# Mutating a nanobody against a PTS EIIB type-3 domain-containing protein

The target is a PTS EIIB type-3 domain-containing protein from Coriobacteriales.

Target sequence: MKKVVVCCTMSVTSSLLVIKMREIIEQRGLDIDIEALPASDAVNEISNADLIMLAPMVSDAKEAFEGAGAKKVVVITSDNYLNYRASDVLDQAVLALDE

Starting nanobody, numbered sequentially along the chain: EVQLVESGGGLVQPGGSLRLSCAASGFTFGSVDVIHWVRRAPGKGEELVARLFLRGGATYYADSVKGRFTISADISKNTAYLQMNSLRVEDTAVYYCARLAFYFDGGYFTGYSKHWGQGTLVTVSS

A model of the two together, with the target as the first chain:
């Protein structure tokens, strides 16, 4: 089971995006556990997460997450994030997990 | 002035134990802090040895030290520790204590700070 954390600033957008991603994960039969967290809580998951996906509004934290030992950190584009493009974001996640 | 001062290094035989200390001054360890022990062996780059996230208490250890080393902190003494057991020759390095602090305001990331100590030498040799 791969663990993915989507980091946000307390927004409904991340929750809806992750709900849609979970539906696709189930449909595709992927072995991925995905969760949306505020960025400050996501710090606690750095050691446990296989992938940290940063919402665009917290993208400037990428270097700090990497410095604290995150295995993989990617930034979701504003276009994908704001338009709830769950399939595209999940494709990004799968690609990052395979690297 | 923020300072981290390591101590407890020295010469030890293989199989021995040492406890390194990292005394902080200029700030108090708290929930924004992530404490690191990093080592640099001669002719090699930095290797992360252990990490302690004070917010949630989570720890990380490099595979090379897992089961042998333990990171901890005593907040009342403002000091972090690395207990090193079953030492091997390949553990020979200068060990550095490092601090990362994450800052958020209303859920927005506002910055981070990094501080390193000067290091303490551990030599494992017969």
């Amino acid at each position: 089971m791969k663990k993915v954390v989507v980091c946000c600033t307390m927004s409904v957008t991340s929750s809806l995006l992750v709900i849609k991603m979970r539906e696709i994960i189930e449909q595709r039969g992927l072995d991925i556990d995905i969760e949306a967290l505020p960025a400050s809580d996501a710090v606690n998951e750095i050691s446990n997460a296989d992938l940290i996906m940063l919402a665009p509004m917290v993208s400037d934290a990428k270097e700090a997450f990497e410095g604290a030992g995150a295995k993989k950190v990617v930034v979701i584009t504003s276009d994908n994030y704001l338009n709830y493009r769950a399939s595209d974001v999940l494709d990004q996640a799968v690609l990052a997990l395979d690297e | 002035e923020v300072q981290l001062v390591e101590s407890g290094g020295g010469l030890v035989q293989p199989g021995g134990s040492l406890r390194l200390s990292c005394a902080a001054s200029g700030f108090t360890f708290g929930s924004v802090d992530v404490i690191h022990w990093v080592r640099r062996a001669p002719g090699k780059g930095e290797e992360l040895v252990a990490r302690l996230f004070l917010r949630g208490g989570a720890t990380y250890y490099a595979d090379s030290v897992k089961g042998r080393f333990t990171i901890s902190a005593d907040i009342s003494k403002n000091t972090a520790y690395l207990q090193m057991n079953s030492l091997r020759v390949e553990d020979t390095a200068v060990y550095y204590c490092a601090r990362l602090a994450f800052y958020f305001d209303g859920g927005y990331f506002t910055g981070y700070s990094k501080h390193w100590g000067q290091g303490t030498l551990v030599t494992v040799s017969s």

All structures and binding changes here are computational predictions, not measurements.

## Trial 1: G56T

Does G56T help or hurt the nanobody's binding? It is predicted to hurt. This CDR2 mutation replaces flexible glycine with branched threonine, which may restrict the shapes the loop can take. Neither version has a reliable pose on the target, so contacts cannot confirm that. The starting sequence remains the working design, the best so far and the base for the next mutation.

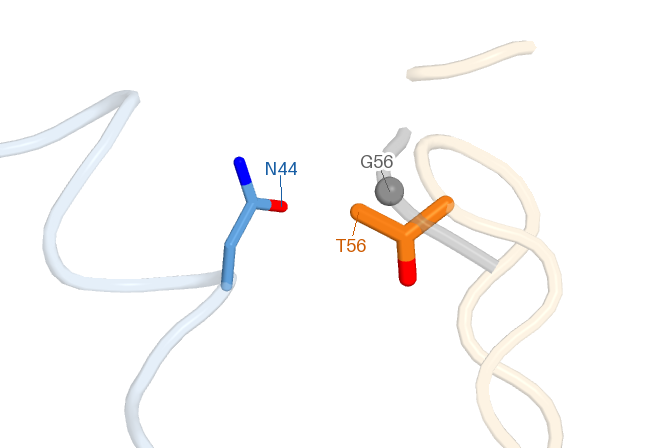
G56T beside target N44, with the old side chain in gray, the new one in orange and the target in blue. Only one of the repeated predictions is pictured each time, with dashes for its possible hydrogen bonds; only those that persist from model to model count as bonds in the text.

## Trial 2: F53S

Is F53S bad news for binding? Yes, predicted binding suffers. Serine leaves a small hydroxyl group where CDR2 had a large aromatic ring. Losing nonpolar surface is a plausible cost, though the complex is too uncertain before and after to identify a lost contact. The working design keeps F53.

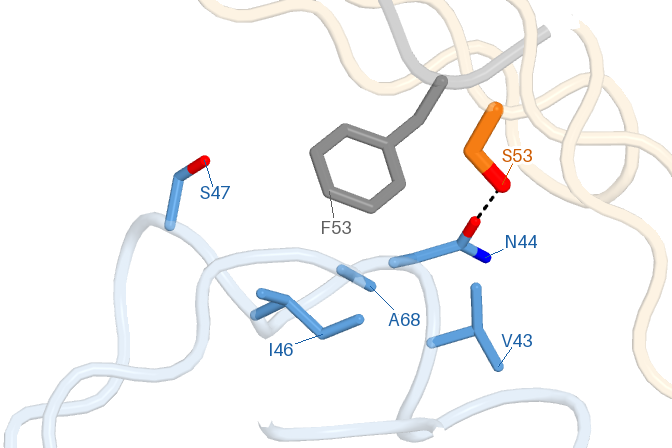
F53S with target V43, N44, I46, S47 and A68.

## Trial 3: F104H

How does F104H fare against the working design? It fares worse in the model and is dropped. Histidine keeps a ring at this CDR3 position, but a smaller, more polar one. That may be a poor substitute for phenylalanine's oily surface, although neither design docks clearly enough to tell.

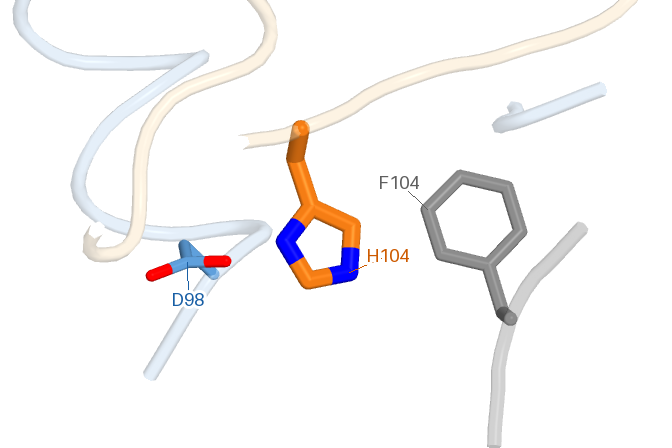
F104H with target D98, the old binder overlaid on the new pose.

## Trial 4: R55E

What is R55E likely to do to binding? It is expected to diminish it. The mutation shortens a CDR2 side chain, reverses its charge and trades hydrogen bond donors for acceptors. A negative charge may be unwelcome on this acidic target, but with no dependable pose for either version, that is only an inference. The binder keeps R55.

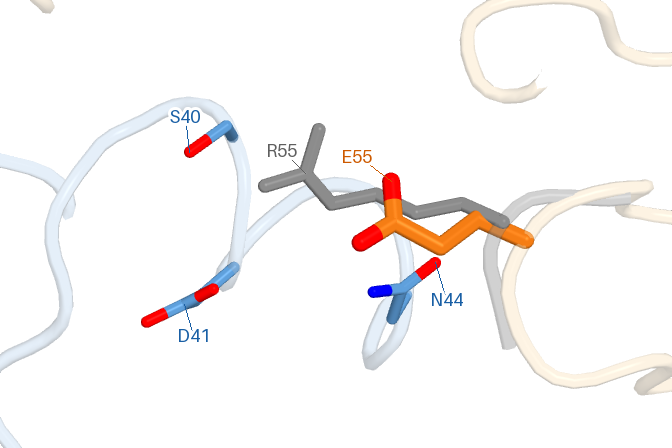
R55E with target S40, D41 and N44.

## Trial 5: F109K

Is it true that F109K costs the nanobody some binding? True, computed binding falls, so the mutation is set aside. Lysine puts a flexible, charged chain in place of a flat, nonpolar ring in CDR3. Such a charge is costly to bury, but both poses are too uncertain to show whether that happens here.

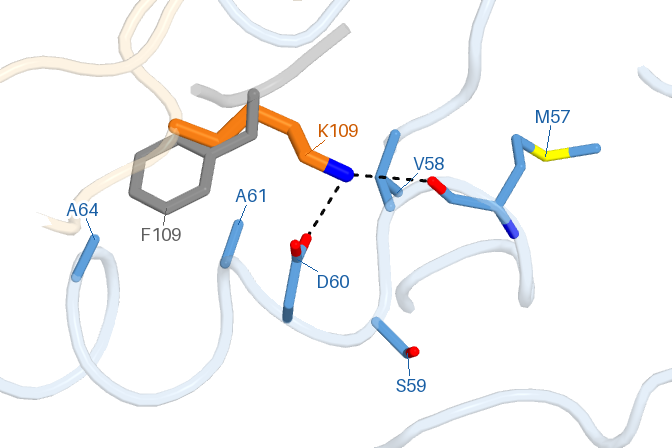
F109K with target M57, V58, S59, D60, A61 and A64.

## Trial 6: T59V

Does T59V hurt binding or help it? Neither: predicted binding is about the same. Valine has nearly the shape of threonine, with a methyl in place of the hydroxyl, so this CDR2 hydroxyl seems to matter little. The nanobody's placement is still unresolved, and the working design retains T59.

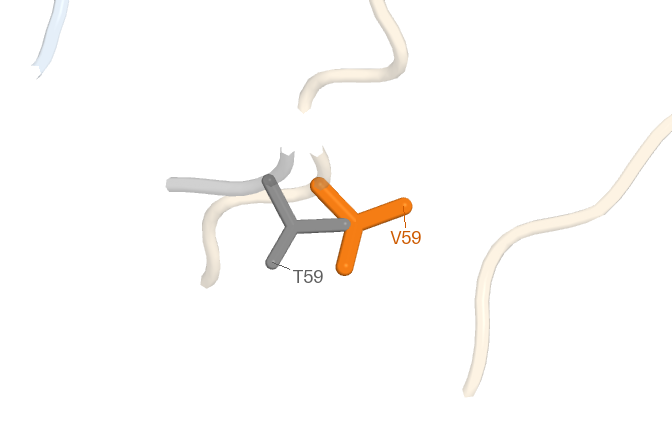
T59V, with no target residue near enough to be drawn.

## Trial 7: F53D

Is F53D a setback for binding? Yes, modelled binding weakens, and the mutation is dropped. Aspartate brings a short, negatively charged side chain to CDR2. There is no trustworthy pose to inspect, but alongside the serine result, this suggests that binder position 53 prefers something hydrophobic.

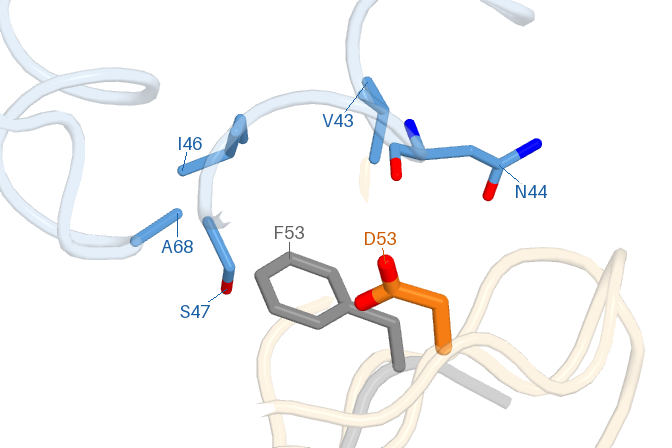
F53D with target V43, N44, I46, S47 and A68.

## Trial 8: F53H

How does F53H compare with the working design? It is predicted to bind worse, so the binder keeps F53. Histidine resembles phenylalanine more than serine or aspartate does, yet a ring alone is apparently not enough. Added polarity is common to all three replacements and may be the problem, though no reliable contacts are available to check.

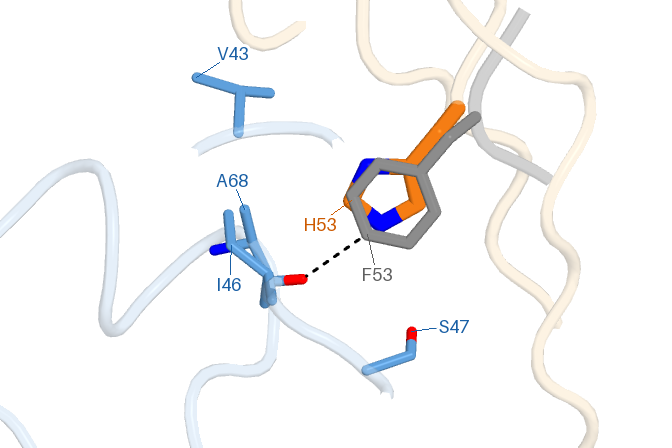
F53H with target V43, I46, S47 and A68.

## Trial 9: F109Y

What should we expect F109Y to do to binding? The model predicts a drop, and the working design is unchanged. Tyrosine preserves the CDR3 ring and adds only a hydroxyl at its tip. As with lysine, a polar end may be poorly accommodated, but the pose remains too doubtful to explain the loss.

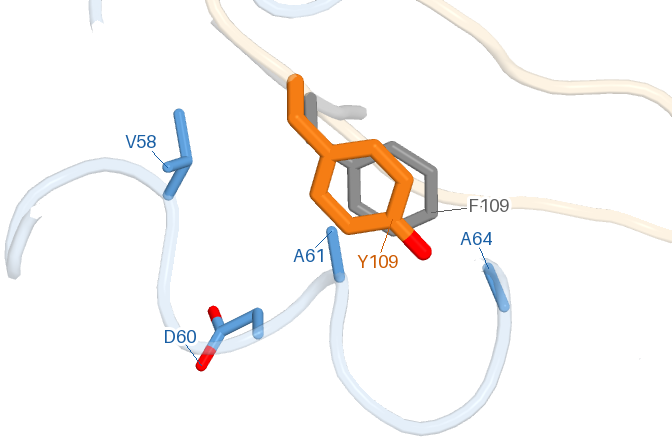
F109Y with target V58, D60, A61 and A64.

## Trial 10: V32Y

Is it true that V32Y sacrifices some binding? False: predicted binding improves greatly, and this variant becomes the working design.

With valine at this CDR1 position, the nanobody has no well-defined place on the target. With tyrosine it takes up a credible pose, and the new side chain rests against S40 on a target helix. Tyrosine reaches much farther than valine, and its broad ring can lie over a small residue such as serine. That reach may help seat the whole binder. Since this is the only mutation, the gain belongs to it.

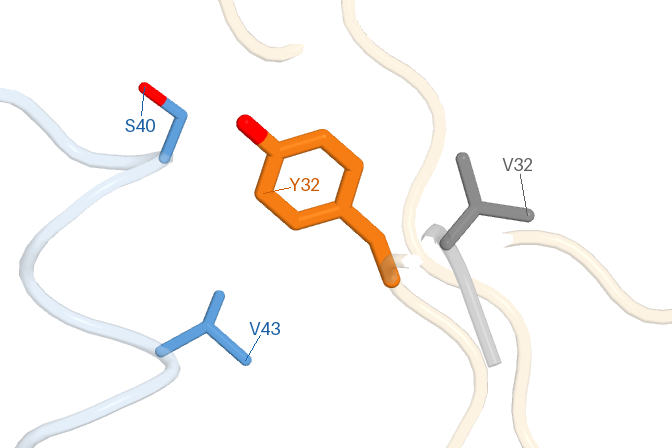
V32Y with target S40 and V43.

## Trial 11: F53L and G56T

Do F53L and G56T together help or hurt? They help predicted binding, and both join V32Y in the working design.

Both sit in CDR2. The binder's F53 lay against target I46 and A68, whereas L53 meets target V43, staying hydrophobic with less bulk. Binder G56 only grazed target N44, while T56 has a side chain to press against it. Elsewhere, binder V34 gains contact with target A68, binder R55 forms a hydrogen bond to target N44, and binder L100 reaches target A64, which binder F109 leaves.

These changes suggest that the loops resettle into a closer fit. G56T alone was unfavorable in the starting sequence, so either its effect depends on its surroundings or F53L outweighs it. Neither mutation can take the credit separately.

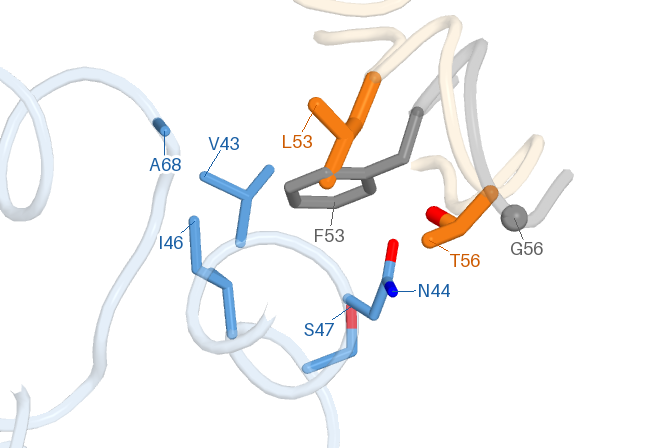
F53L and G56T with target V43, N44, I46, S47 and A68.

## Trial 12: F104I and Y108T

Are F104I and Y108T bad news for binding? No, the prediction is roughly neutral, and the pair is not adopted.

Both shrink aromatic residues in CDR3. Binder F104 covers target A39, S40 and V43, while I104 keeps A39 and S40 but loses V43. Binder Y108 leans on T9 in a target loop, while T108 merely brushes target A39. Meanwhile, the backbone of binder G107 gains hydrogen bonds to the backbones of target A39 and S40. Smaller side chains may let the loop move closer, so that backbone bonding offsets the lost packing.

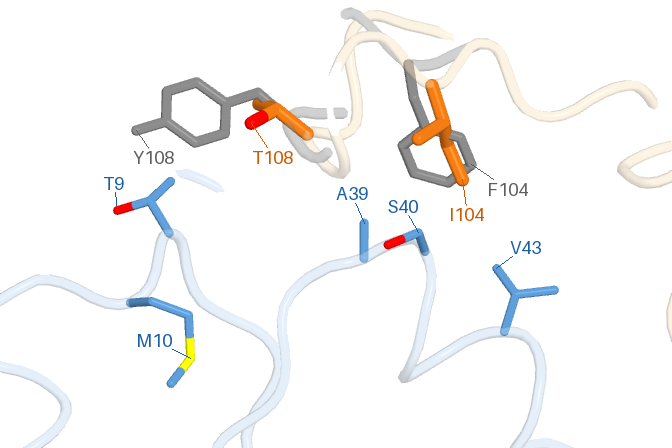
F104I and Y108T with target T9, M10, A39, S40 and V43.

## Trial 13: Y32K

How does Y32K fare beside the working design? Its computed binding is worse, so tyrosine stays.

In the working design, this CDR1 ring spans target S40 and V43. Lysine makes no lasting contact with the target. Binder L53 also loses target V43, while binder R55 picks up that residue and a hydrogen bond to the target's S40 backbone. Those additions apparently fall short of compensating. Together with the valine result, this suggests that the site rewards a broad ring, and that length alone is insufficient.

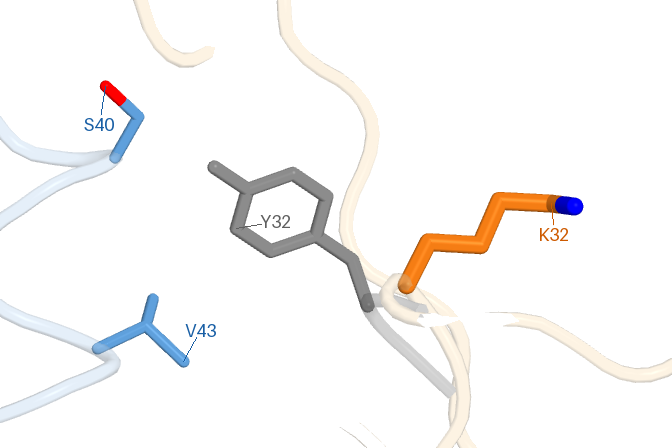
Y32K with target S40 and V43.

## Trial 14: R51S and L53E

What are R51S and L53E likely to do to binding? They are predicted to diminish it sharply, and neither is kept.

In CDR2, binder R51 lies against target A68 and hydrogen bonds to its backbone, while binder L53 touches target V43. The variant has no convincing pose. Serine is probably too short to replace arginine's bond, and glutamate would bring a charge to a nonpolar spot. That fits the other polar substitutions at position 53, but either mutation could drive this loss.

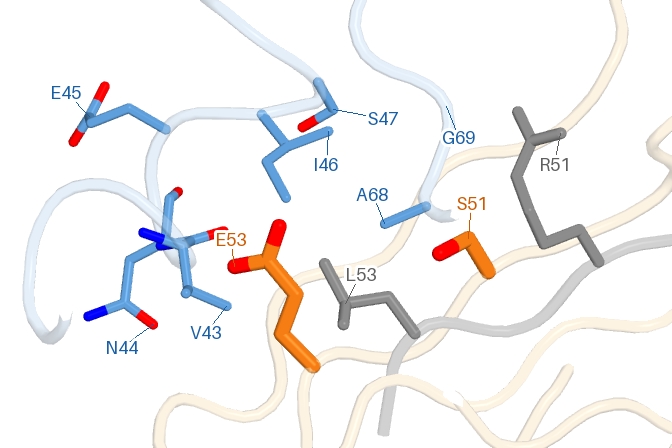
R51S and L53E with target V43 through S47, A68 and G69.

## Trial 15: R55N and F109L

Is it true that R55N with F109L costs binding? True, and the predicted loss is large, so the working design stands.

Before the change, R55 in CDR2 packs against target N44 and hydrogen bonds to it, and F109 in CDR3 sits over target D60 and A61. Afterward, the nanobody cannot be placed with confidence. Asparagine can still hydrogen bond and leucine is still hydrophobic, but each is shorter than the residue it replaces. Reach and shape may matter as much as chemical class, though the two effects cannot be separated.

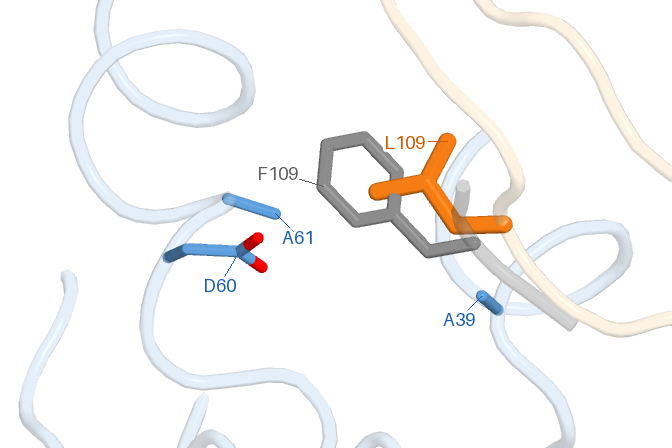
F109L with target A39, D60 and A61.

## Trial 16: L100D and F102I

Do L100D and F102I help or hurt binding? They hurt it badly in the model and are discarded.

These CDR3 residues cover a largely nonpolar patch. Binder L100 rests on target A64 and G67, whereas D100 scarcely reaches G67. Binder F102 bridges target V43, A64, F65 and A68, whereas I102 retains only A64. The hydrogen bonds from binder R51 to the target's A68 backbone and from binder Y112 to target E63 also disappear.

Binder G107 gains a backbone hydrogen bond to target S40, but that appears to be little compensation. The likely trouble is lost hydrophobic coverage, from the added charge, the missing ring or both.

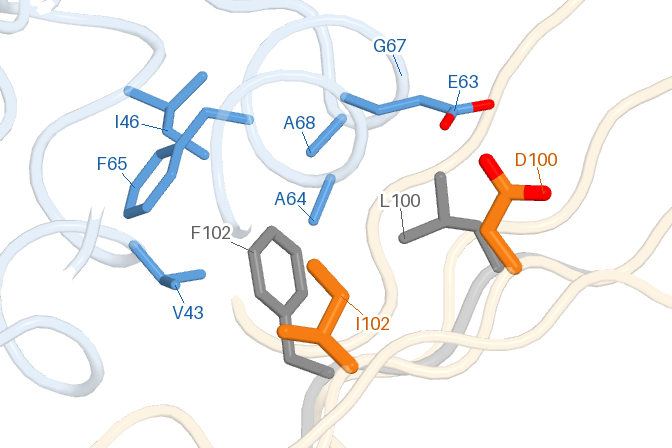
L100D and F102I with target V43, I46, E63, A64, F65, G67 and A68.

## Trial 17: V34W and F109P

Do V34W and F109P spell trouble for binding? Yes, predicted binding suffers severely, and the pair is rejected.

The working design fits V34 of CDR1 against target A68, and F109 of CDR3 against target D60 and A61. The variant has no dependable pose. Tryptophan may be too bulky for valine's space, while proline removes the aromatic ring and constrains the loop's backbone. Every trial replacing F109 has scored worse, but this one cannot assign the blame.

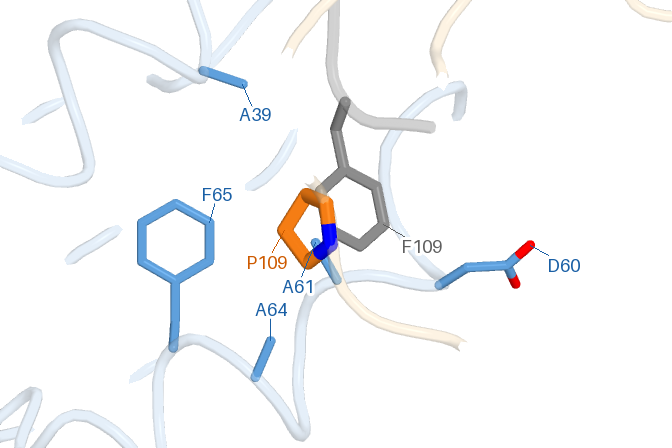
F109P with target A39, D60, A61, A64 and F65.

## Trial 18: Y32S and R51Y

How does the variant with Y32S and R51Y fare against the working design? It is predicted to bind far worse and is not carried forward.

Serine removes the CDR1 ring that covers target S40 and V43. Tyrosine replaces the CDR2 arginine that bonds to the target's A68 backbone, and its stiff ring may be unable to put a donor in the same place. Either change could unseat the binder, but the new pose is too uncertain to show how.

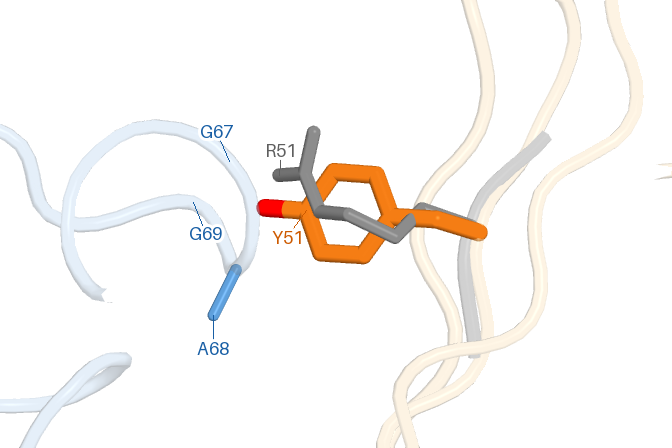
R51Y with target G67, A68 and G69, the variant overlaid on the earlier design's pose.

## Trial 19: F102H and F104Y

What are F102H and F104Y likely to do to binding? They are expected to weaken it greatly, so both phenylalanines stay.

In CDR3, F102 contacts target V43, A64, F65 and A68, and F104 contacts target A39, S40 and V43. Both mutations keep a ring but add polar atoms, and the modelled pose becomes unreliable. These mostly nonpolar surfaces may offer too few hydrogen bond partners to repay the loss of water. Position 104 accepted nonpolar isoleucine alongside Y108T and did poorly with histidine, which fits that reading without isolating either mutation here.

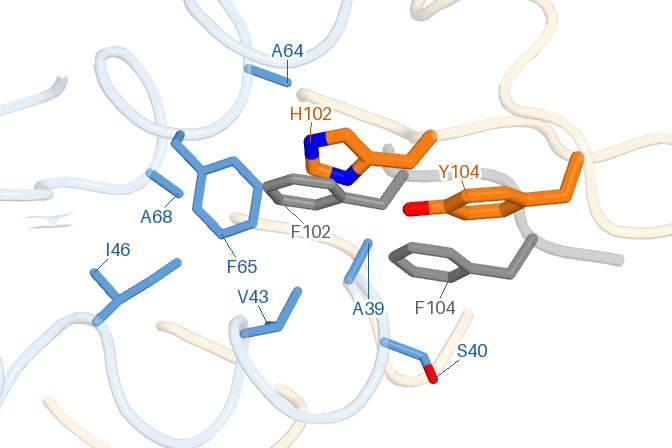
F102H and F104Y with target A39, S40, V43, I46, A64, F65 and A68, the variant overlaid on the earlier design's pose.

## The resulting design

The best design in the series is the one from trial 11, carrying V32Y, F53L and G56T. Its predicted binding is far better than that of the start, and its interface is modelled with moderate confidence.

Final sequence: EVQLVESGGGLVQPGGSLRLSCAASGFTFGSYDVIHWVRRAPGKGEELVARLLLRTGATYYADSVKGRFTISADISKNTAYLQMNSLRVEDTAVYYCARLAFYFDGGYFTGYSKHWGQGTLVTVSS

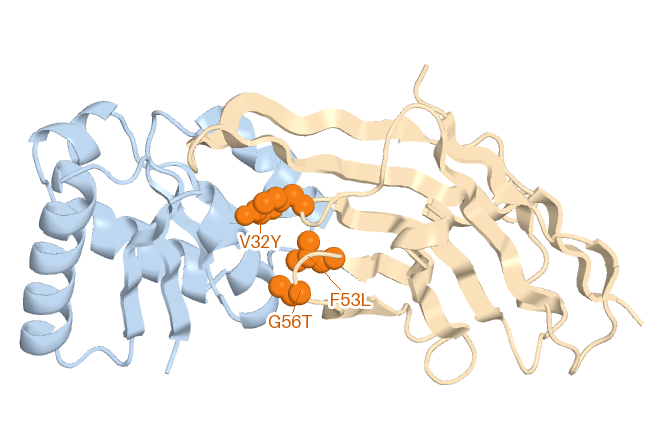
The whole final complex, with the target in pale blue, the binder in pale orange and the side chains that differ from the start as orange spheres.

## What this target wants from a binder

The predictions favor hydrophobic coverage of the target's helical surface around V43, A64, F65 and A68. Binder F102 spans that patch, supported by aliphatic side chains at V34, L53 and L100. They also favor a tyrosine at binder position 32 over target S40 and V43, the clearest single gain, and a phenylalanine at binder position 109 over target D60 and A61.

Polar contacts surround the patch. Binder H36 and R51 hydrogen bond to the target backbone at G67 and A68, respectively. Binder R55 bonds to target N44, with binder T56 packed alongside, and binder Y112 bonds to target E63. The long arginines look worth preserving, while H36 and Y112 were never varied. Binder positions 104 and 108 allow some freedom, accepting isoleucine and threonine together.

The predictions disfavor polar or charged replacements at binder positions 53, 104 and 109, an acidic residue at 55, and loss of the ring at 32. Evidence from paired mutations also cautions against a charge at 100, extra bulk at 34, and replacing R51 or F102.